A tryptophan with a methionine as its next neighbour marked the site studied on alpha-ribazole phosphatase, a largely helical patch of aromatic side chains mixed with polar and charged ones. All structures and binding effects described here were computed, and none was measured.

Target sequence: MEIYLVRHTETVCEKGICYGQSDVGIREPYDAVFECILNQLPQDAILYSSPLQRCTVLAKHILENTEIDFIIEDSRLKEMNFGDWELKSWDAIPQEALNPWMEDFVNVRVPNGESFVDLNDRVLDFLDNKLAREIKKPVIIVAHAGVIRSFLCKINDLPLKDAFQNKVNYGDVIKIEI

Starting 73-residue minibinder: MSAFDEVIEQIERRVEDGLFLEMYKFLKKNRKEMEKIVEEIEAESKKNGLSYEEMLRNIRTAFKKAFLSEEPF

Predicted complex (target, then binder):
């Protein structure tokens, strides 16, 4: 099974803003970067997307410019919930809150948010209960850096604590075979 | 050893943790900008009478925040 993991493009947020599951938009203009993404994708595939608008704008563009008939949105593909930190600058987060999380981002939850293992659990649930039935066509998944890092940890048998070794840039297309 | 070098060495001891490995790589690649941050924190620490250990803790936190600003989730 060929899987194409696509990270949404740059957001409207200023550099250094934590946005998590806050439904922020993408930075314009995006025509050139969307064209670059399209050139890396199959014309016929099963298209999944995070329901957050920074992903669905790209997914709709893919739909309109390929032979794909519909988008399947799945909430398990949302970015990590950063809870009380959402829409704050990383600089504004007190070190007493930041440091415990940085020591163990896998298991320590952001206040009123998720840990990385919480995210990983819902991504694995998506893999096992949704994606396992998609065997005849390539699969495109439009999602977020945390989600893609979780996928790559599973595929490469990489411990979650090492997830940041998976480099995932805005607008990246990562092809995997399973 | 400078405060920059001491903090870098502390982070280097942690590179078996993949997050700290990527942070170490980021700090080395952006050394000039990170040294400027250290100079600012040293000046502020002296002005406010902070201990050496408080200063190093503030430098470590600033480096973590700089990394997260460039390599977000």
């Amino acid at each position: 099974m060929e899987i194409y993991l696509v990270r949404h493009t740059e957001t409207v947020c200023e550099k250094g803003i934590c946005y998590g599951q806050s439904d922020v938009g993408i930075r314009e203009p995006y025509d050139a970067v969307f064209e670059c993404i399209l050139n890396q994708l199959p014309q016929d595939a099963i298209l999944y997307s995070s329901p957050l608008q920074r992903c669905t704008v790209l997914a709709k563009h893919i739909l309109e410019n390929t032979e794909i008939d519909f988008i399947i949105e799945d909430s398990r593909l949302k970015e990590m919930n950063f809870g009380d930190w959402e829409l704050k600058s990383w600089d504004a987060i007190p070190q007493e809150a930041l440091n415990p999380w940085m020591e163990d981002f896998v298991n320590v939850r952001v206040p009123n948010g998720e840990s990385f293992v919480d995210l990983n659990d819902r991504v694995l649930d998506f893999l096992d209960n949704k994606l396992a039935r998609e065997i005849k066509k390539p699969v495109i998944i439009v999602a977020h850096a945390g989600v893609i890092r979780s996928f790559l940890c599973k595929i490469n048998d990489l411990p979650l604590k090492d997830a940041f070794q998976n480099k995932v840039n805005y607008g990246d297309v990562i092809k995997i075979e399973i | 050893m400078s405060a920059f070098d001491e903090v870098i060495e502390q982070i280097e001891r942690r590179v078996e943790d993949g997050l700290f490995l990527e942070m170490y790589k980021f700090l080395k690649k952006n050394r000039k900008e990170m040294e400027k941050i250290v100079e600012e924190i040293e000046a502020e620490s002296k002005k406010n009478g902070l201990s050496y250990e408080e200063m190093l803790r503030n430098i470590r936190t600033a480096f973590k925040k700089a990394f997260l600003s460039e390599e977000p989730f």

The binder presented L19 from helix 2, L68 from helix 4 and the terminal F73 to the target's hydrophobic residues. This design served as the current lead until a mutant surpassed it.

The first mutant combined E16I, E22D, R57E and L68F, and its predicted binding worsened. F68 retained leucine's partners, target W90, W101 and M102, but loop residue I16 lost the backbone hydrogen bond to target K161, and the whole binder shifted. No substitution could be blamed individually.

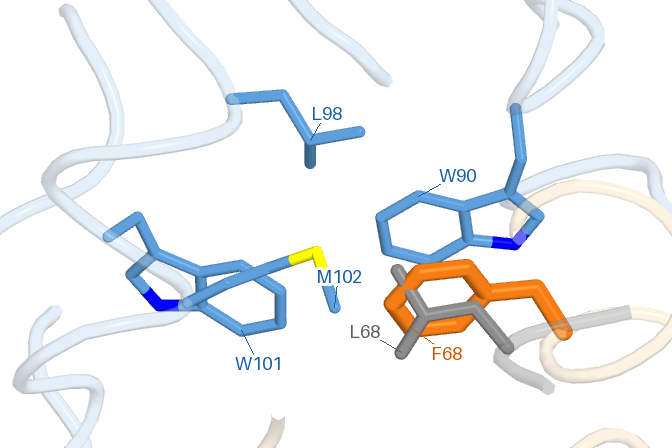
L68F beside target W90, L98, W101 and M102, with the old side chain gray, the new one orange and target residues blue. Here and below, any dashes link polar atoms that lie close in one sampled model; the text counts only contacts that most of the models share.

The mutant carrying L19M, L21F, E22K and E70I was expected to bind far worse. It could not be placed reliably on the target, leaving the cause unresolved. The changes had altered the leucine lying against target M102, F105 and F164 and removed helix 4's salt bridge to target K15.

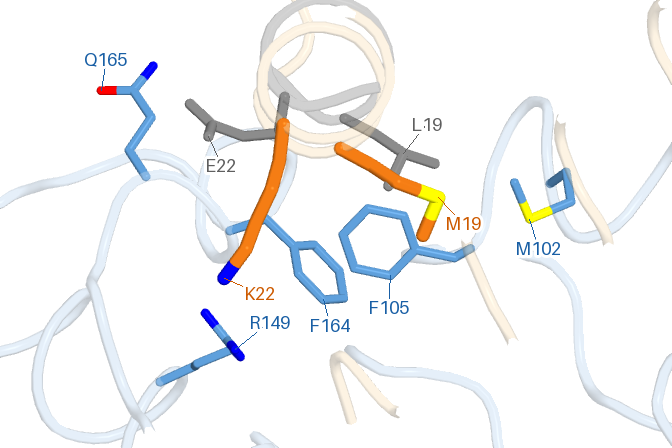
L19M and E22K with target M102, F105, R149, F164 and Q165.

According to the model, F20L with L68Y greatly decreased binding. Again no dependable arrangement emerged. F20, in helix 2, had only grazed the target, whereas L68 lay against its tryptophans, where a larger ring bearing a hydroxyl may have fitted poorly.

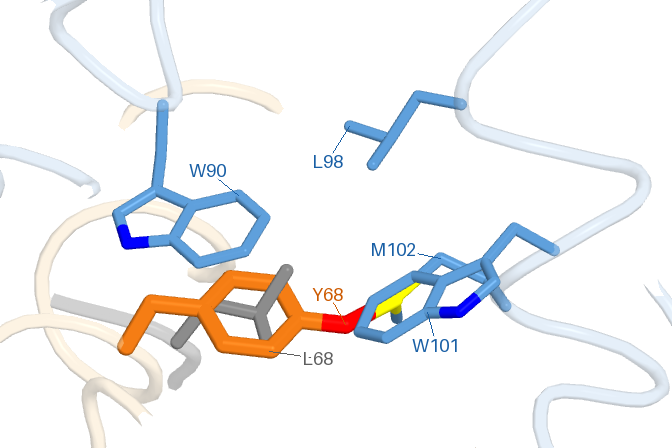
L68Y with target W90, L98, W101 and M102.

For D17N alone, the predicted consequence was weaker binding. The loop aspartate had made little contact, and asparagine donated a hydrogen bond to the backbone of target E103. However, binder G18 exchanged its bond to target D162 for one to K161, and binder F73 left target M80, possibly outweighing the gain.

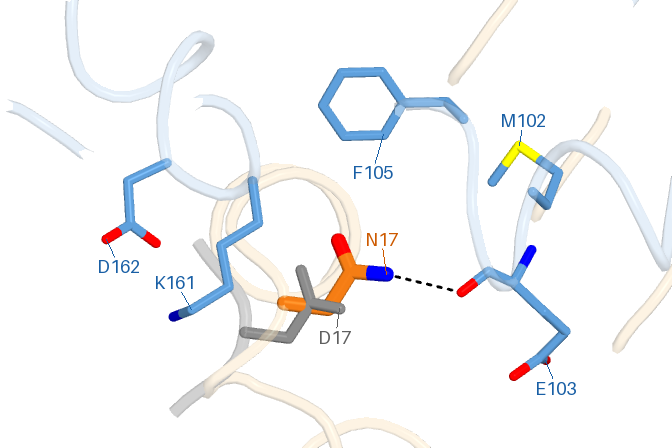
D17N with target M102, E103, F105, K161 and D162.

The L19R, F20P, R57K and F73L mutant bound far worse in the prediction. Its position was too uncertain to interpret. Plausible liabilities included a charge in place of L19, a proline in helix 2 and loss of the ring nestled among target F82, W101, F105 and F164.

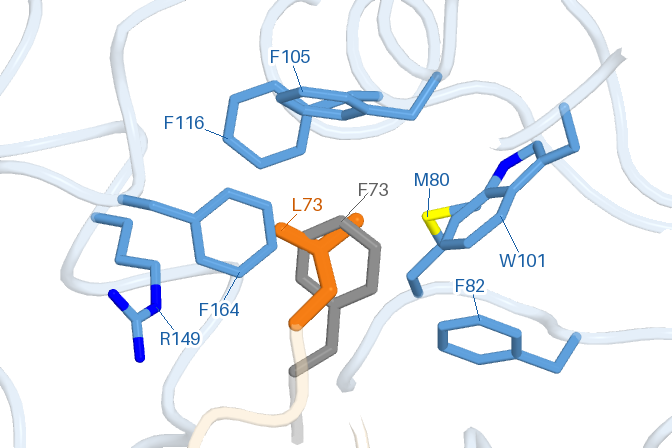
F73L with target M80, F82, W101, F105, F116, R149 and F164.

In the model, D17N together with M23V, E70Q and E71G increased binding, and this mutant became the current lead. N17 bonded to the backbone of target M102 and E103, while V23 in helix 2 remained marginal. Q70 gave up the salt bridge to target K15, but G71 gained a backbone bond to target R7, perhaps through glycine's flexibility. Since D17N alone had fared worse, the benefit presumably required one or more of its companions.

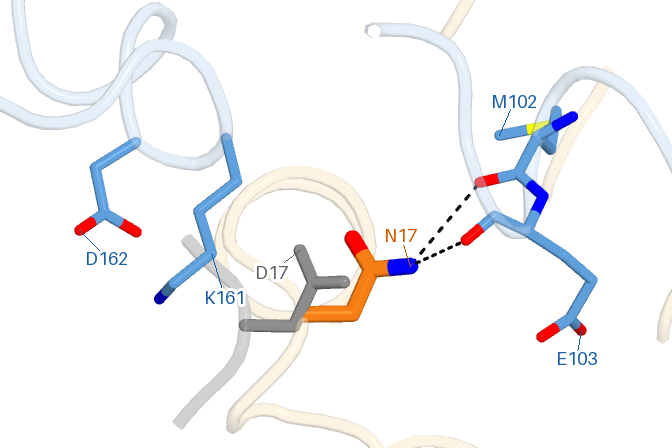
D17N with target M102, E103, K161 and D162.

With R14Y, computed binding worsened. The helix 1 arginine had formed a salt bridge with target E103, whereas the uncharged tyrosine found no lasting partner, suggesting that the charge pairing mattered.

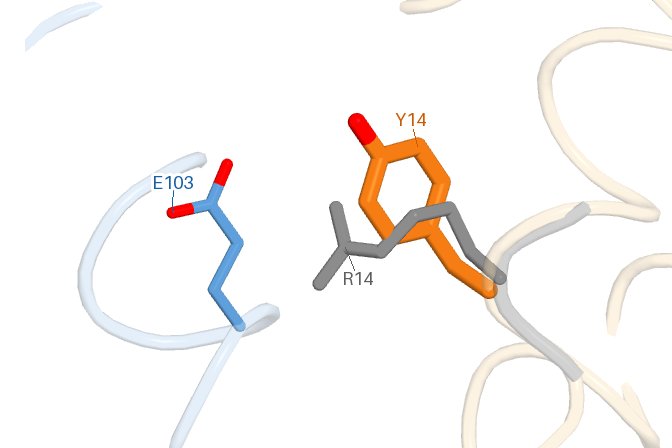
R14Y with target E103.

The E12R and G18S mutant was predicted to bind better, and both substitutions were carried forward. Position 12 in helix 1 had no stable target contact before or after. At the start of helix 2, where glycine had scarcely reached the target, serine hydrogen-bonded to the backbone of target K161, A163 and F164. Its small hydroxyl side chain was the likelier contributor, although it was not tested alone.

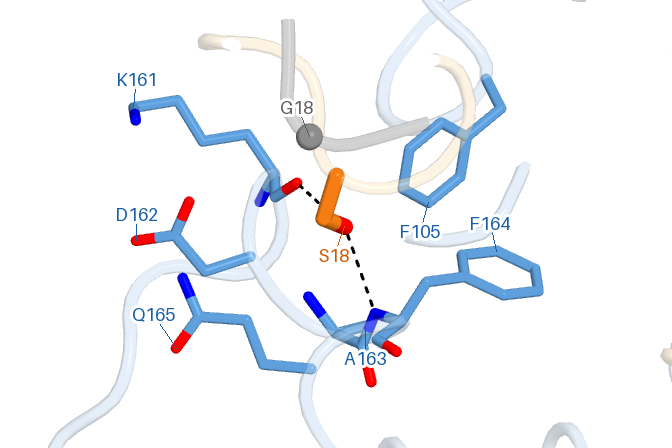
G18S with target F105, K161, D162, A163, F164 and Q165.

The model indicated that E16A, E22K, R57E and P72V together sharply decreased binding. A16 lost the backbone bond to target K161, and charge reversal at binder position 22 removed a salt bridge to target K167. These losses may have outweighed a new bond from E57 in helix 4 to target N99. In the tail, V72 preserved proline's backbone bond to target R149.

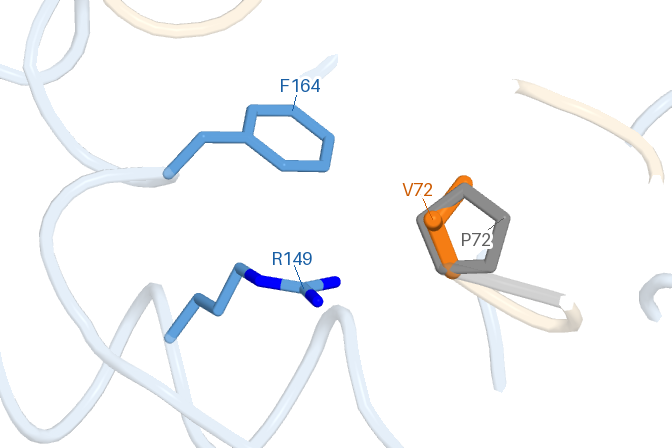
P72V with target R149 and F164.

For R14Q with L19R, the computed result was much weaker binding. Q14 lost the salt bridge to target E103. R19 retained leucine's neighbours and bonded to the backbone of target M102 and E103, but binder N17 lost its bonds to those same residues. Arginine thus appeared to displace an existing partner while bringing charge into a hydrophobic patch.

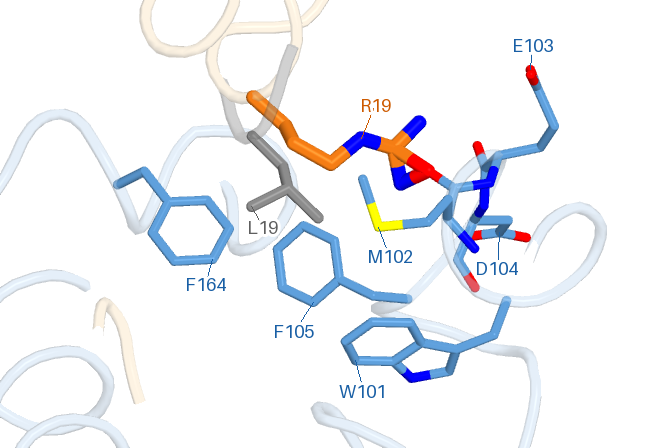
L19R with target W101, M102, E103, D104, F105 and F164.

The K64T and Q70Y mutant was expected to bind about as well as the current lead, and was not retained. In helix 4, threonine lost lysine's hydrogen bond to target N99 but still touched M102, while Y70 leaned against target K15, which glutamine had only brushed. The changes were either minor or mutually offsetting.

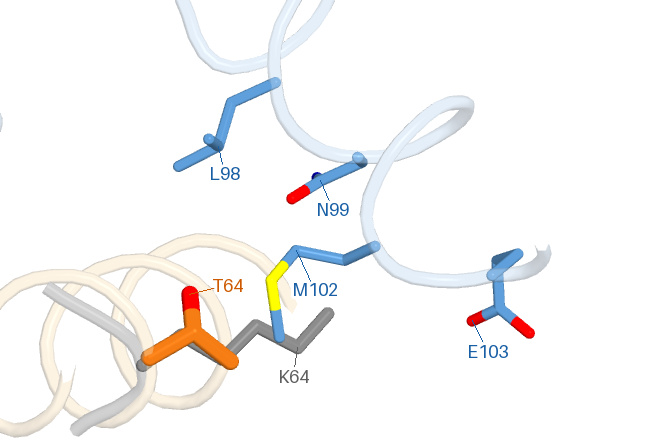
K64T with target L98, N99, M102 and E103.

According to the model, S18Q with K64P decreased binding. Q18 touched target D162 but lost serine's hydrogen bonds, probably because it was too long. P64 lost the bond to target N99 and most contact with M102, and may also have distorted helix 4.

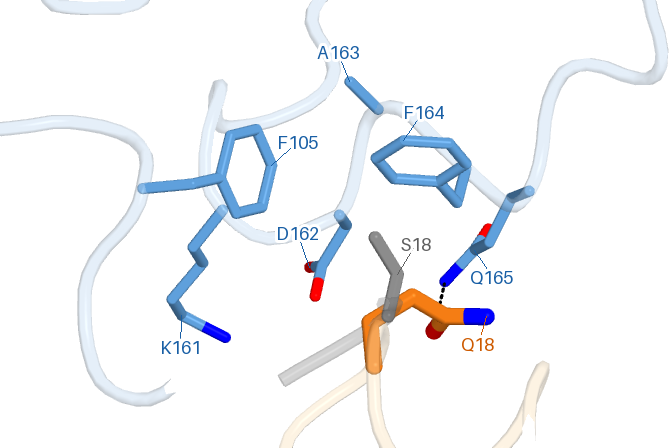
S18Q with target F105, K161, D162, A163, F164 and Q165.

For K64A, predicted binding improved, giving a new current lead. Alanine kept the contact with target M102 without lysine's bond to N99. Meanwhile, binder L19 reached target W101, and binder S69 formed a backbone bond with target G16. A small residue that favors helices, unlike threonine or proline, may have let helix 4 settle better.

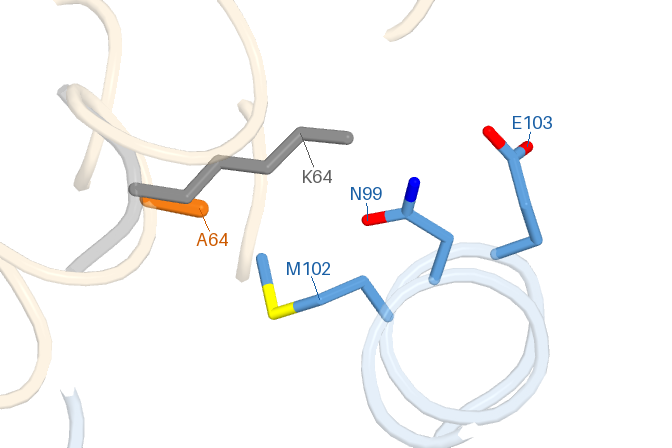
K64A with target N99, M102 and E103.

The E22R mutant bound about the same in the prediction and was set aside. Like glutamate, arginine rested against target F164, probably through its aliphatic stem. Its charge lay near target R149, and binder S69 lost its backbone bond, but neither carried an evident net cost.

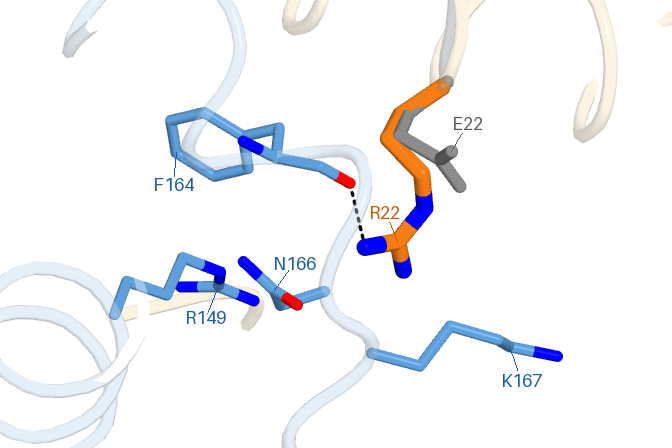
E22R with target R149, F164, N166 and K167.

In the model, E16Q with L19N greatly decreased binding. Q16 lost the backbone bond to target K161. N19 bonded to the backbone of target M102 and still touched F105, but surrendered leucine's hydrophobic contacts with W101, M102 and F164, while binder N17 lost its hydrogen bonds. A small amide seemed a poor match for this nonpolar surface.

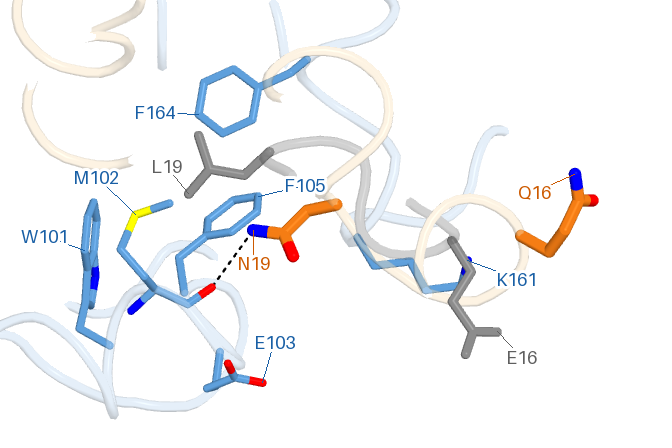
L19N and E16Q with target W101, M102, E103, F105, K161 and F164.

With L27V and F67Y, computed binding improved, and both were kept. Position 27 in helix 2 had no persistent target contact in either form, and Y67 in helix 4 gained only a glancing one with target F164. The contacts did not explain the gain.

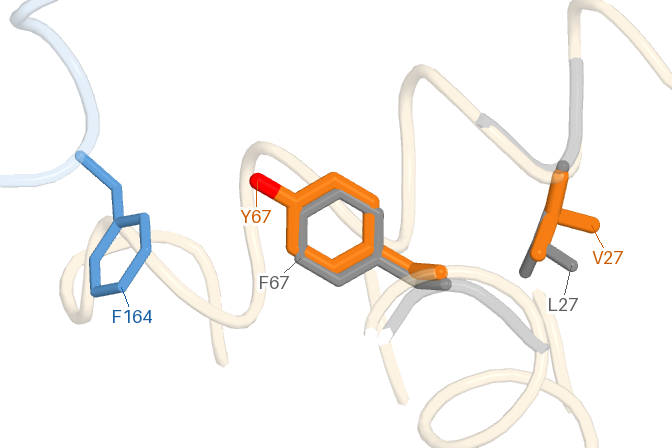
F67Y and L27V with target F164.

This last mutant was the best overall and was predicted to bind far better than the starting design, with a confidently modelled interface. It carried E12R, D17N, G18S, M23V, L27V, K64A, F67Y, E70Q and E71G.

Final sequence: MSAFDEVIEQIRRRVENSLFLEVYKFVKKNRKEMEKIVEEIEAESKKNGLSYEEMLRNIRTAFAKAYLSQGPF

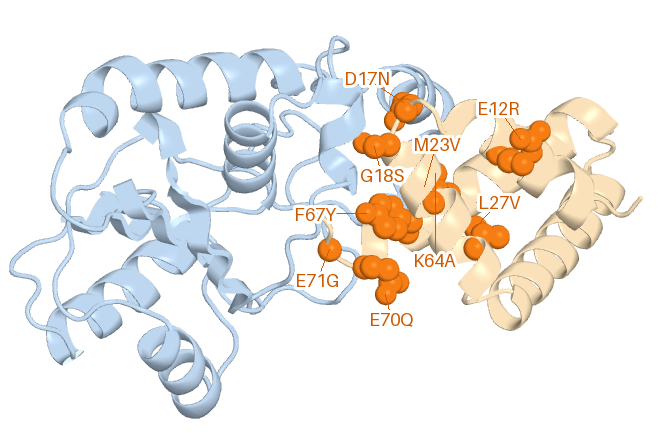
The final complex, with the target pale blue, the binder pale orange and side chains differing from the start as orange spheres.

Taken together, the predictions favored a hydrophobic centre on the binder: leucine at 19 against target W101, M102, F105 and F164, leucine at 68 against W90 and W101, and phenylalanine at 73 against F82, W101 and F164. Every mutant altering these positions fared worse, although each carried other substitutions too.

Around that centre, the model favored arginine at binder position 14 to pair with target E103, a small hydroxyl at 18 to meet the target backbone, and alanine at 64 beside target M102. Asparagine at 17 was favored only in the company of other changes, including glycine at 71, whose backbone reached target R7. Binder K65, lying against target W90, D91 and L98, also contributed contacts but was never varied, while position 22 accepted either glutamate or arginine. The predictions argued, mostly from combined substitutions, against polar or charged residues at 19, aromatic rings at 68, a long side chain at 18, prolines in the contacting helices and replacement of binder E16, which repeatedly cost the backbone bond to target K161.